Student: How does a binder hold on to a mostly helical surface where acidic side chains and arginines lie among small nonpolar patches? Covering a charge without giving it a partner is costly. The target is dihydroneopterin aldolase, and the binder is a nanobody.

Target sequence: MADRILVHRLAVFARHGVLPEEERLGQRFYISLECRLDLAPAGRSDDVAATVSYADLAEIALDIATNRRFALIEALAEAIAETCLARFPRIETIAVRIDKPSAPIPAVLDYAAIEIVRGRSDSVATTETR

Starting nanobody: QVQLQESGGGLVQPGGSLRLSCAASGSTFSGSSRGWYRQPPGKQREWVATIYSDGFTDYADSVKGRFAISRDNAKNTVYLQMNDLKPEDTAVYYCNALVNFQRSWGQGTQVTVSS

The predicted pose of the binder on its target:
């Protein structure tokens, strides 16, 4: 699906990381979401029920990133993706990008980042809701 | 300012049940996520359950099927029903809320599961 909803570079302060200094001091992260779904029904009907609210997507990202702690930003991204897919059946795929500008690397760089892409699968796409 | 007050903790035998409450006071709130977290003795705080603004719930794997989060918006209260309690559920339980872009935490309530 070419249509997408974007949450771009949501800034959070959090304590993710493997190092004790990261937990003690915290750092800034940026979270970007790209949700792919068919937006034509919402566009034709002007009905909020036919889309996914980017405010709700931001709620998930903020809640998980600021209330939970992960050693790896890959795990943070996975939790966000899993929750978005579980909460919003309309989402076909989600990309979650996390930028870590203050990554503790002995080099001069702008940031390290990861991006994962998740869709529905047999192991994740059960029809049973929890 | 929002103030959160947990209650319902206590000492319980393995296999027992407790119901925790998290009452909010101060500002009126709705449409925000609420969560339960716990800190076991000598360990880091860990996520237990979240209820989102539309009522969608999510749970940590360790508590799925045993715990249920719910809310009563008229009473500004979130509940955690804990069934089939195990010694590893022993922890201080905290609730939180995000209101007006400010995160609030309760003071915590002790749950001890011991025979």
């Amino acid at each position: 699906m070419a249509d997408r909803i974007l949450v771009h570079r949501l800034a959070v302060f959090a304590r993710h990381g493997v190092l004790p200094e990261e937990e003690r001091l915290g750092q800034r992260f940026y979270i970007s979401l790209e949700c792919r779904l068919d937006l034509a029904p919402a566009g034709r009907s002007d009905d909020v029920a036919a889309t996914v609210s980017y405010a709700d997507l931001a709620e998930i990202a903020l809640d998980i990133a600021t209330n939970r702690r992960f050693a790896l930003i890959e795990a943070l991204a996975e939790a966000i993706a899993e929750t978005c897919l579980a909460r919003f059946p309309r989402i076909e795929t989600i990309a979650v990008r996390i930028d870590k500008p203050s990554a503790p690397i002995p080099a001069v760089l702008d940031y390290a980042a990861i991006e994962i892409v998740r869709g529905r699968s047999d192991s994740v796409a059960t029809t049973e809701t929890r | 300012q929002v103030q959160l007050q947990e209650s319902g903790g206590g000492l319980v035998q393995p296999g027992g049940s407790l119901r925790l409450s998290c009452a909010a006071s101060g500002s009126t709130f709705s449409g925000s996520s609420r969560g339960w977290y716990r800190q076991p003795p000598g360990k880091q705080r860990e996520w237990v359950a979240t209820i989102y603004s539309d009522g969608f719930t999510d749970y940590a794997d360790s508590v799925k099927g045993r715990f249920a989060i719910s809310r009563d918006n008229a009473k500004n209260t979130v509940y955690l029903q804990m069934n089939d309690l195990k010694p590893e559920d022993t922890a201080v339980y905290y609730c939180n809320a995000l209101v007006n872009f400010q995160r609030s935490w309760g003071q915590g309530t002790q749950v001890t599961v011991s025979s």

Tutor: Numbering runs sequentially along each chain, with no antibody scheme. All structures and outcomes here are computed predictions, not measurements. Each candidate is compared with the baseline, the best design so far.

Student: Should I prioritize valine in place of Ser33, in the binder's CDR1?

Tutor: Yes, predicted binding rises, and this becomes the baseline. Valine keeps serine's contact with target Glu59 but loses its backbone hydrogen bond. Binder Tyr52 and Ser53 give up some contacts, while Leu98 settles against target Asp63, and Phe101 against target Ala58 and Glu59. The gain may come from this closer seating of CDR3.

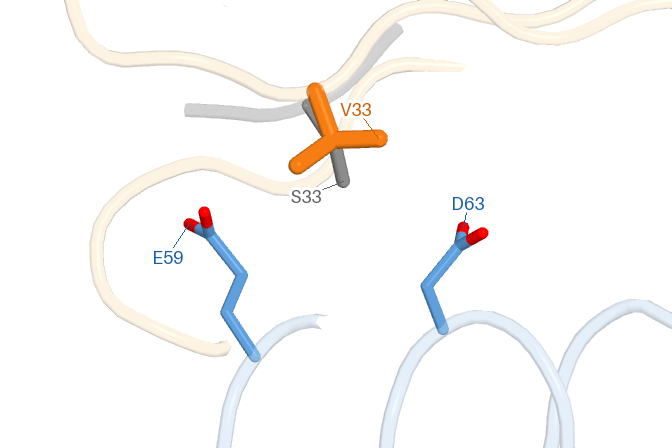
Valine in place of Ser33 near target Glu59 and Asp63, with the old side chain gray, the new one orange and target residues blue. Dashes in these pictures mark polar contacts in a single prediction; the description keeps to bonds found in a majority of the models.

Student: Could threonine in place of Tyr52, with histidine in place of Asn96, cost the binder some grip?

Tutor: Yes, the predicted grip loosens sharply. Tyr52 in CDR2 lies against target Ile60, Thr83 and Arg87, and Asn96 in CDR3 hydrogen-bonds to target Asn67. The candidate has no reliable pose. Threonine is probably too short to replace the ring, but either edit could be responsible.

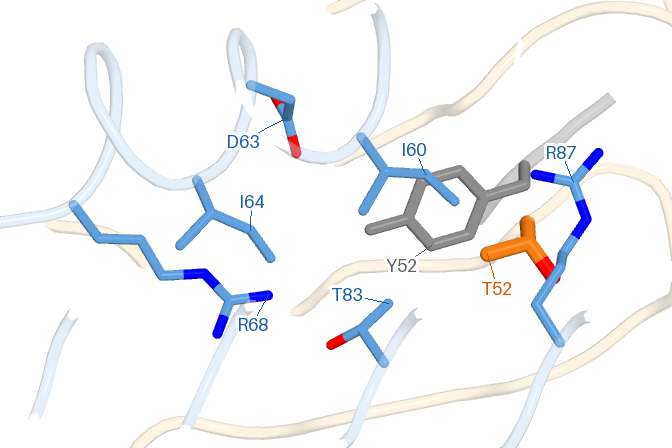
Threonine in place of Tyr52, with target Ile60, Asp63, Ile64, Arg68, Thr83 and Arg87.

Student: With arginine in place of Ser53, does the binder attach better?

Tutor: Yes, it is predicted to, and the edit is carried forward. This CDR2 serine only grazes target Arg87. Arginine reaches target Asp56 and Glu59 and forms salt bridges, a plausible benefit beside an acidic patch. Binder Leu98 also gains contact with that glutamate.

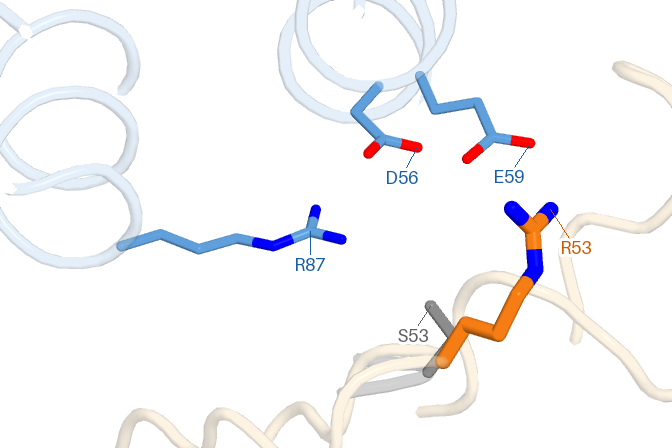
Arginine in place of Ser53, with target Asp56, Glu59 and Arg87.

Student: Suppose we have aspartate in place of Ser32 and tyrosine in place of Thr50. Is this a poorer binder?

Tutor: Yes, a far poorer one by prediction. In the baseline, Ser32 in CDR1 has no steady target contact, and Thr50 in CDR2 just brushes target Asp63 and Arg68. No dependable pose emerges after the edits. Added negative charge near an acidic surface could hurt, as could a bulky ring in a tight space.

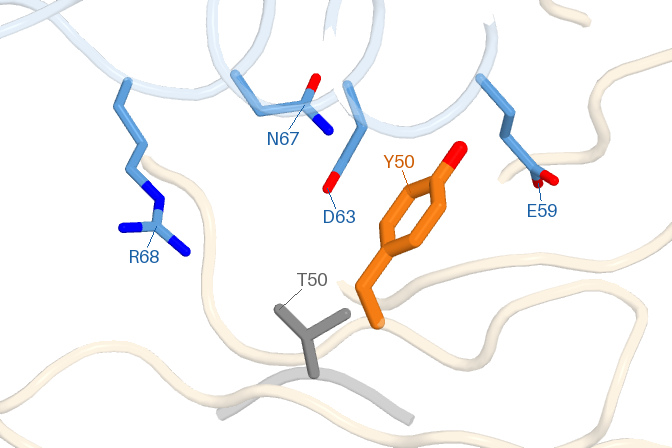
Tyrosine in place of Thr50, with target Glu59, Asp63, Asn67 and Arg68.

Student: Would arginine in place of Tyr52 leave the binder binding any differently?

Tutor: Yes, much more weakly, the prediction says. The ring's packing on target Ile60, Thr83 and Arg87 gives way to an uncertain pose. A flexible positive chain probably fits poorly on a partly nonpolar patch beside another arginine.

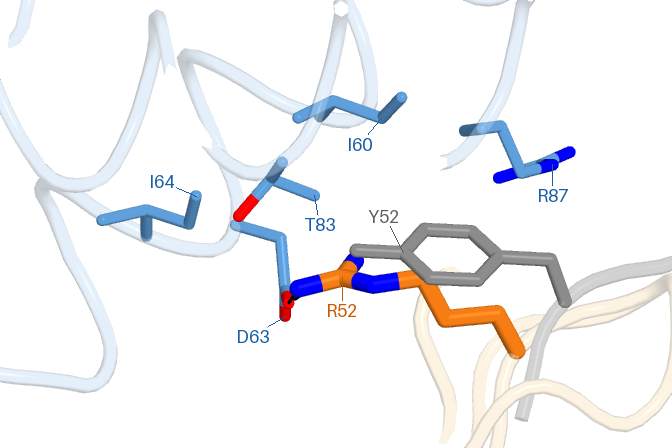
Arginine in place of Tyr52, with target Ile60, Asp63, Ile64, Thr83 and Arg87.

Student: Should I prioritize asparagine in place of Asp54 together with leucine in place of Phe56?

Tutor: No, predicted binding falls steeply. Both CDR2 residues meet target Arg87: Asp54 through a salt bridge, and Phe56 by packing on it and on neighboring Ala86. The candidate cannot be placed with confidence. It removes both a charge and a flat face suited to arginine, so their effects cannot be separated.

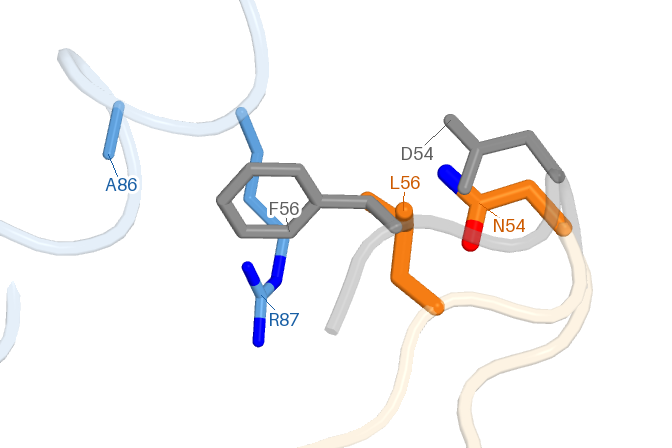
Leucine in place of Phe56 and asparagine in place of Asp54, with target Ala86 and Arg87.

Student: Could lysine in place of Arg53 cost some grip?

Tutor: Yes, the modelled grip loosens. Lysine keeps the salt bridge to target Asp56 but misses target Glu59, which binder Leu98 also leaves. Arginine's broad charged tip seems better able to span the acids in this baseline.

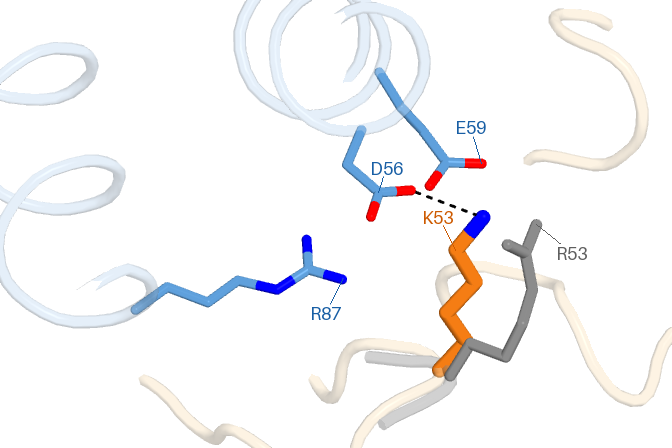
Lysine in place of Arg53, with target Asp56, Glu59 and Arg87.

Student: Does the binder attach better with serine in place of Phe29 and phenylalanine in place of Arg103?

Tutor: Yes, it is expected to, and both edits enter the baseline. Position 29 in CDR1 makes no steady target contact either way. In CDR3, Arg103 hydrogen-bonds to target Asn67 and the backbone of target Thr66, whereas phenylalanine lies across target Leu62, Asp63, Thr66 and Asn67.

That broader packing may outweigh the losses, which include binder Arg53's bridge to target Asp56, binder Asn96's bond to target Asn67, and binder Leu98's contact with target Asp63. Still, neither edit can take sole credit.

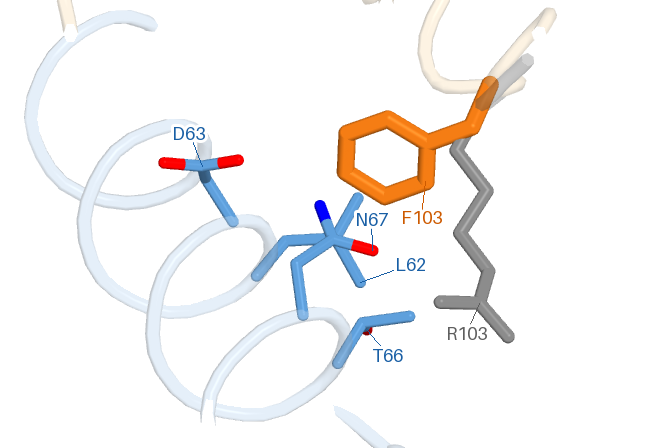
Phenylalanine in place of Arg103, with target Leu62, Asp63, Thr66 and Asn67.

Student: Suppose we put tyrosine in place of Arg53 and leucine in place of Phe56. Is the binder poorer?

Tutor: Yes, far poorer in the prediction. Arg53 by now only skims target Glu59 and Arg87, and tyrosine skims just the latter. Leucine still packs on target Ala86 and Arg87. Binder Ser32 loses a hydrogen bond it has acquired to target Glu59, but binder Asp58 gains a salt bridge to target Arg68. These contacts do not explain so large a drop.

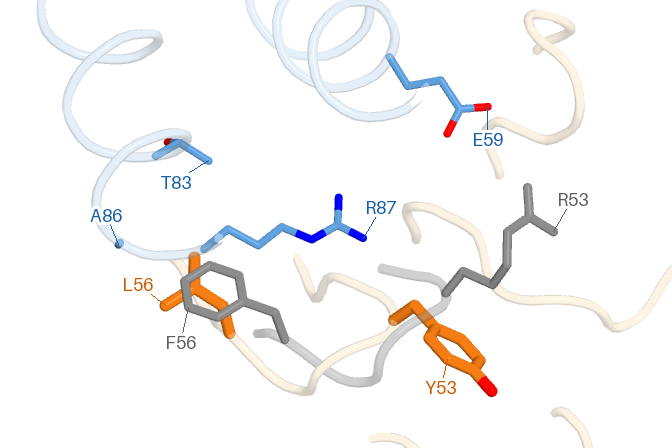
Leucine in place of Phe56 and tyrosine in place of Arg53, with target Glu59, Thr83, Ala86 and Arg87.

Student: Would methionine in place of Phe101, in CDR3, change binding?

Tutor: No, predicted binding is essentially the same, so the baseline stands. The ring covers target Ala58, Glu59 and Leu62, while methionine keeps only Leu62. That nonpolar contact may be the part that matters.

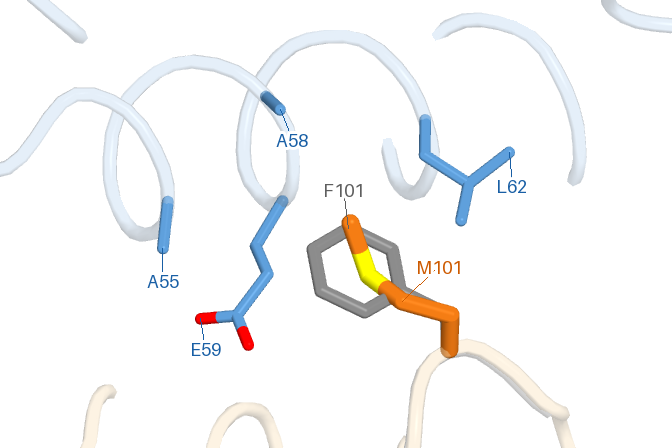
Methionine in place of Phe101, with target Ala55, Ala58, Glu59 and Leu62.

Student: Should I prioritize glutamate in place of Asp58, in CDR2?

Tutor: There is no particular reason to, since predicted binding hardly moves, and aspartate stays. It scarcely reaches target Arg68 and Thr83. The longer glutamate forms a salt bridge with the first and a hydrogen bond with the second. Perhaps those bonds only repay the cost of shedding water and fixing a flexible chain.

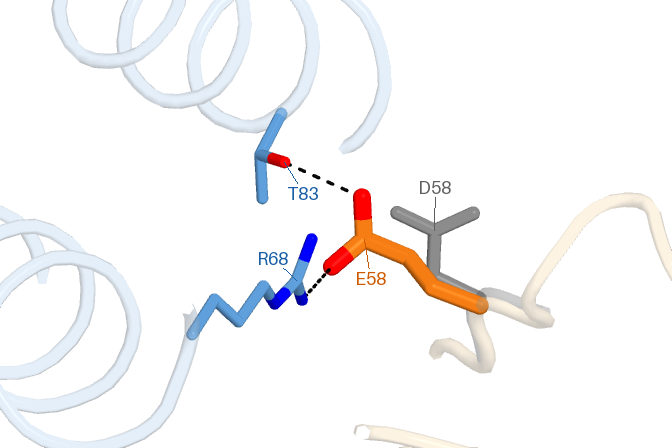
Glutamate in place of Asp58, with target Arg68 and Thr83.

Student: Could serine in place of Asp54, with arginine in place of Phe103, cost some grip?

Tutor: Yes, the computed grip loosens greatly. Serine reduces the salt bridge with target Arg87 to a hydrogen bond, and binder Tyr52 loses its contact there. Arginine hydrogen-bonds to target Thr66 and Asn67 but leaves target Leu62 and Asp63. Both ends of the interface change, and either could contribute.

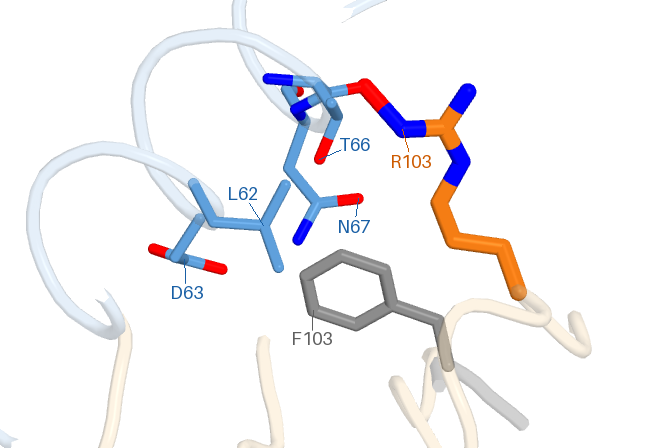
Arginine in place of Phe103, with target Leu62, Asp63, Thr66 and Asn67.

Student: With phenylalanine in place of Tyr52, does the binder attach better?

Tutor: No, it is predicted to attach about as before, and tyrosine is retained. Either ring packs on target Ile60, Thr83 and Arg87, which suggests the hydroxyl is dispensable. Binder Arg53 regains its bridge to target Asp56 without evident benefit.

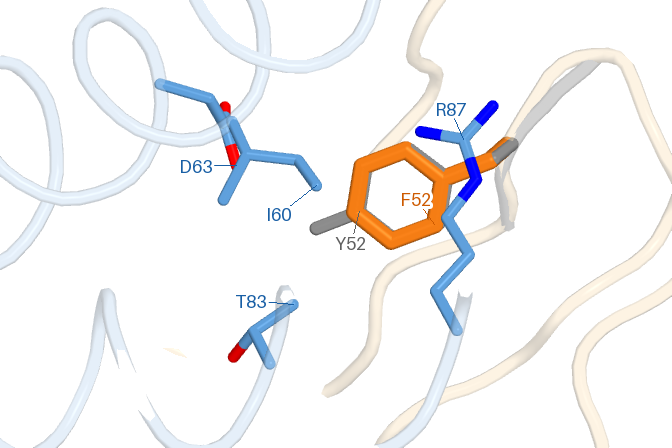
Phenylalanine in place of Tyr52, with target Ile60, Asp63, Thr83 and Arg87.

Student: Suppose arginine in place of Tyr52 comes with leucine in place of Phe101. Is the binder poorer?

Tutor: Yes, it is predicted to be much poorer. The pose shifts. Arginine touches target Ile60 and forms a salt bridge with target Asp63, but abandons target Thr83 and Arg87. Leucine holds none of Phe101's contacts steadily. The earlier candidate with this arginine alone makes it a likely cause, though leucine may add to the loss.

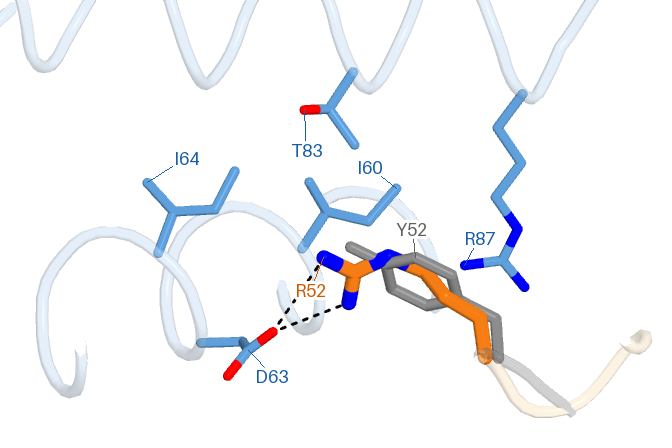
Arginine in place of Tyr52, with target Ile60, Asp63, Ile64, Thr83 and Arg87.

Student: Would proline in place of Leu98 and glycine in place of Phe103 change binding?

Tutor: Yes, modelled binding is weaker. Proline loses leucine's packing on target Glu59 and Leu62, and glycine keeps only a faint touch on target Asn67. Binder Phe101 also lifts off target Ala58 and Glu59. CDR3 covers less of the helix, and both substitutions may alter the loop's shape.

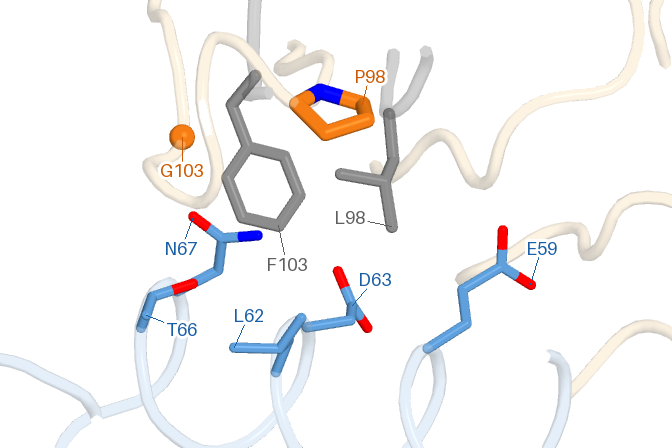
Glycine in place of Phe103 and proline in place of Leu98, with target Glu59, Leu62, Asp63, Thr66 and Asn67.

Student: Should I prioritize threonine in place of Phe103?

Tutor: Not particularly. Predicted binding is about level, so phenylalanine remains. Threonine gives up target Leu62, Asp63 and Thr66, but packs on target Asn67 and hydrogen-bonds to it. A small polar contact can apparently substitute for the ring, so broad packing is not the only solution here.

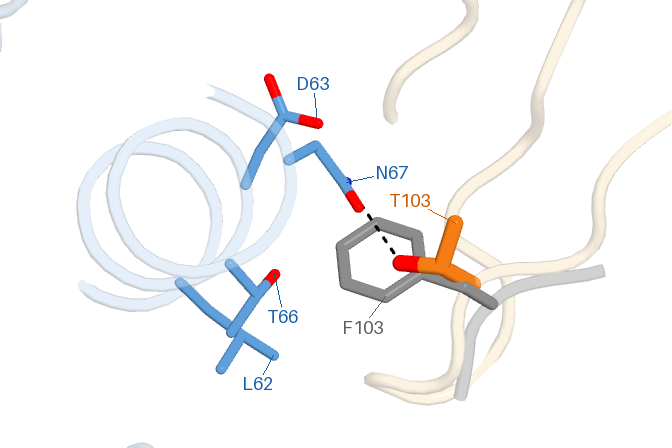
Threonine in place of Phe103, with target Leu62, Asp63, Thr66 and Asn67.

Student: Could leucine in place of Asp54 cost some grip?

Tutor: Yes, the predicted grip loosens. The salt bridge to target Arg87 dwindles to a glancing contact, and binder Ser32 loses its bond to target Glu59. New bridges from binder Arg53 and Asp58, to target Asp56 and Arg68 respectively, do not compensate. This single edit supports a need for negative charge at 54.

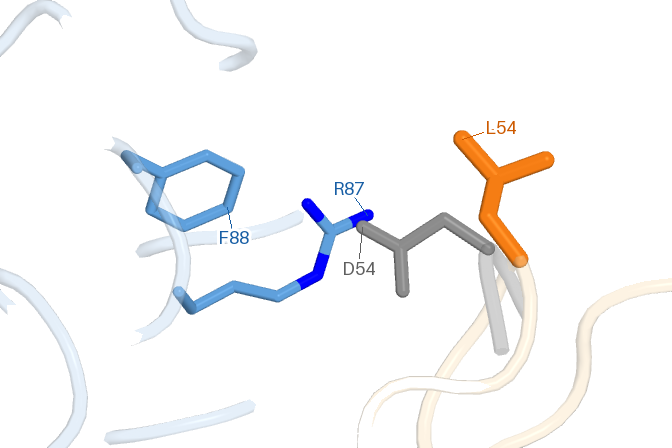
Leucine in place of Asp54, with target Arg87 and Phe88.

Student: Which design is best overall?

Tutor: The one carrying Ser29, Val33, Arg53 and Phe103. It is predicted to bind far better than the start, with a confidently modelled interface.

Final nanobody: QVQLQESGGGLVQPGGSLRLSCAASGSTSSGSVRGWYRQPPGKQREWVATIYRDGFTDYADSVKGRFAISRDNAKNTVYLQMNDLKPEDTAVYYCNALVNFQFSWGQGTQVTVSS

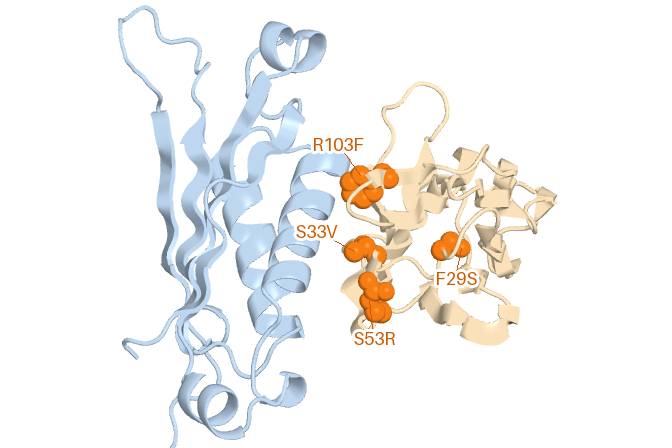
The whole final complex, with the target pale blue, the binder pale orange and side chains that differ from the start as orange spheres.

Student: What does this target want from a binder?

Tutor: The predictions favor a CDR2 that surrounds target Arg87, with an aromatic ring at binder position 52 and aspartate at 54. Phe56 packs there too, though it is never changed alone. They also favor valine at 33 and arginine at 53, although that arginine's salt bridges do not persist in the final design.

Along the helix bearing target Leu62, they favor nonpolar cover from binder Leu98 and from phenylalanine or methionine at 101, with phenylalanine or threonine at 103 reaching target Asn67. Binder Ser32 bonds to target Glu59, and framework Tyr37, Gln44 and Trp47 meet target Asn67, Glu23 and Arg68 respectively.

They argue against arginine at 52, removing the charge at 54, or stripping CDR3 of its packing. An extra salt bridge is not enough to raise predicted binding.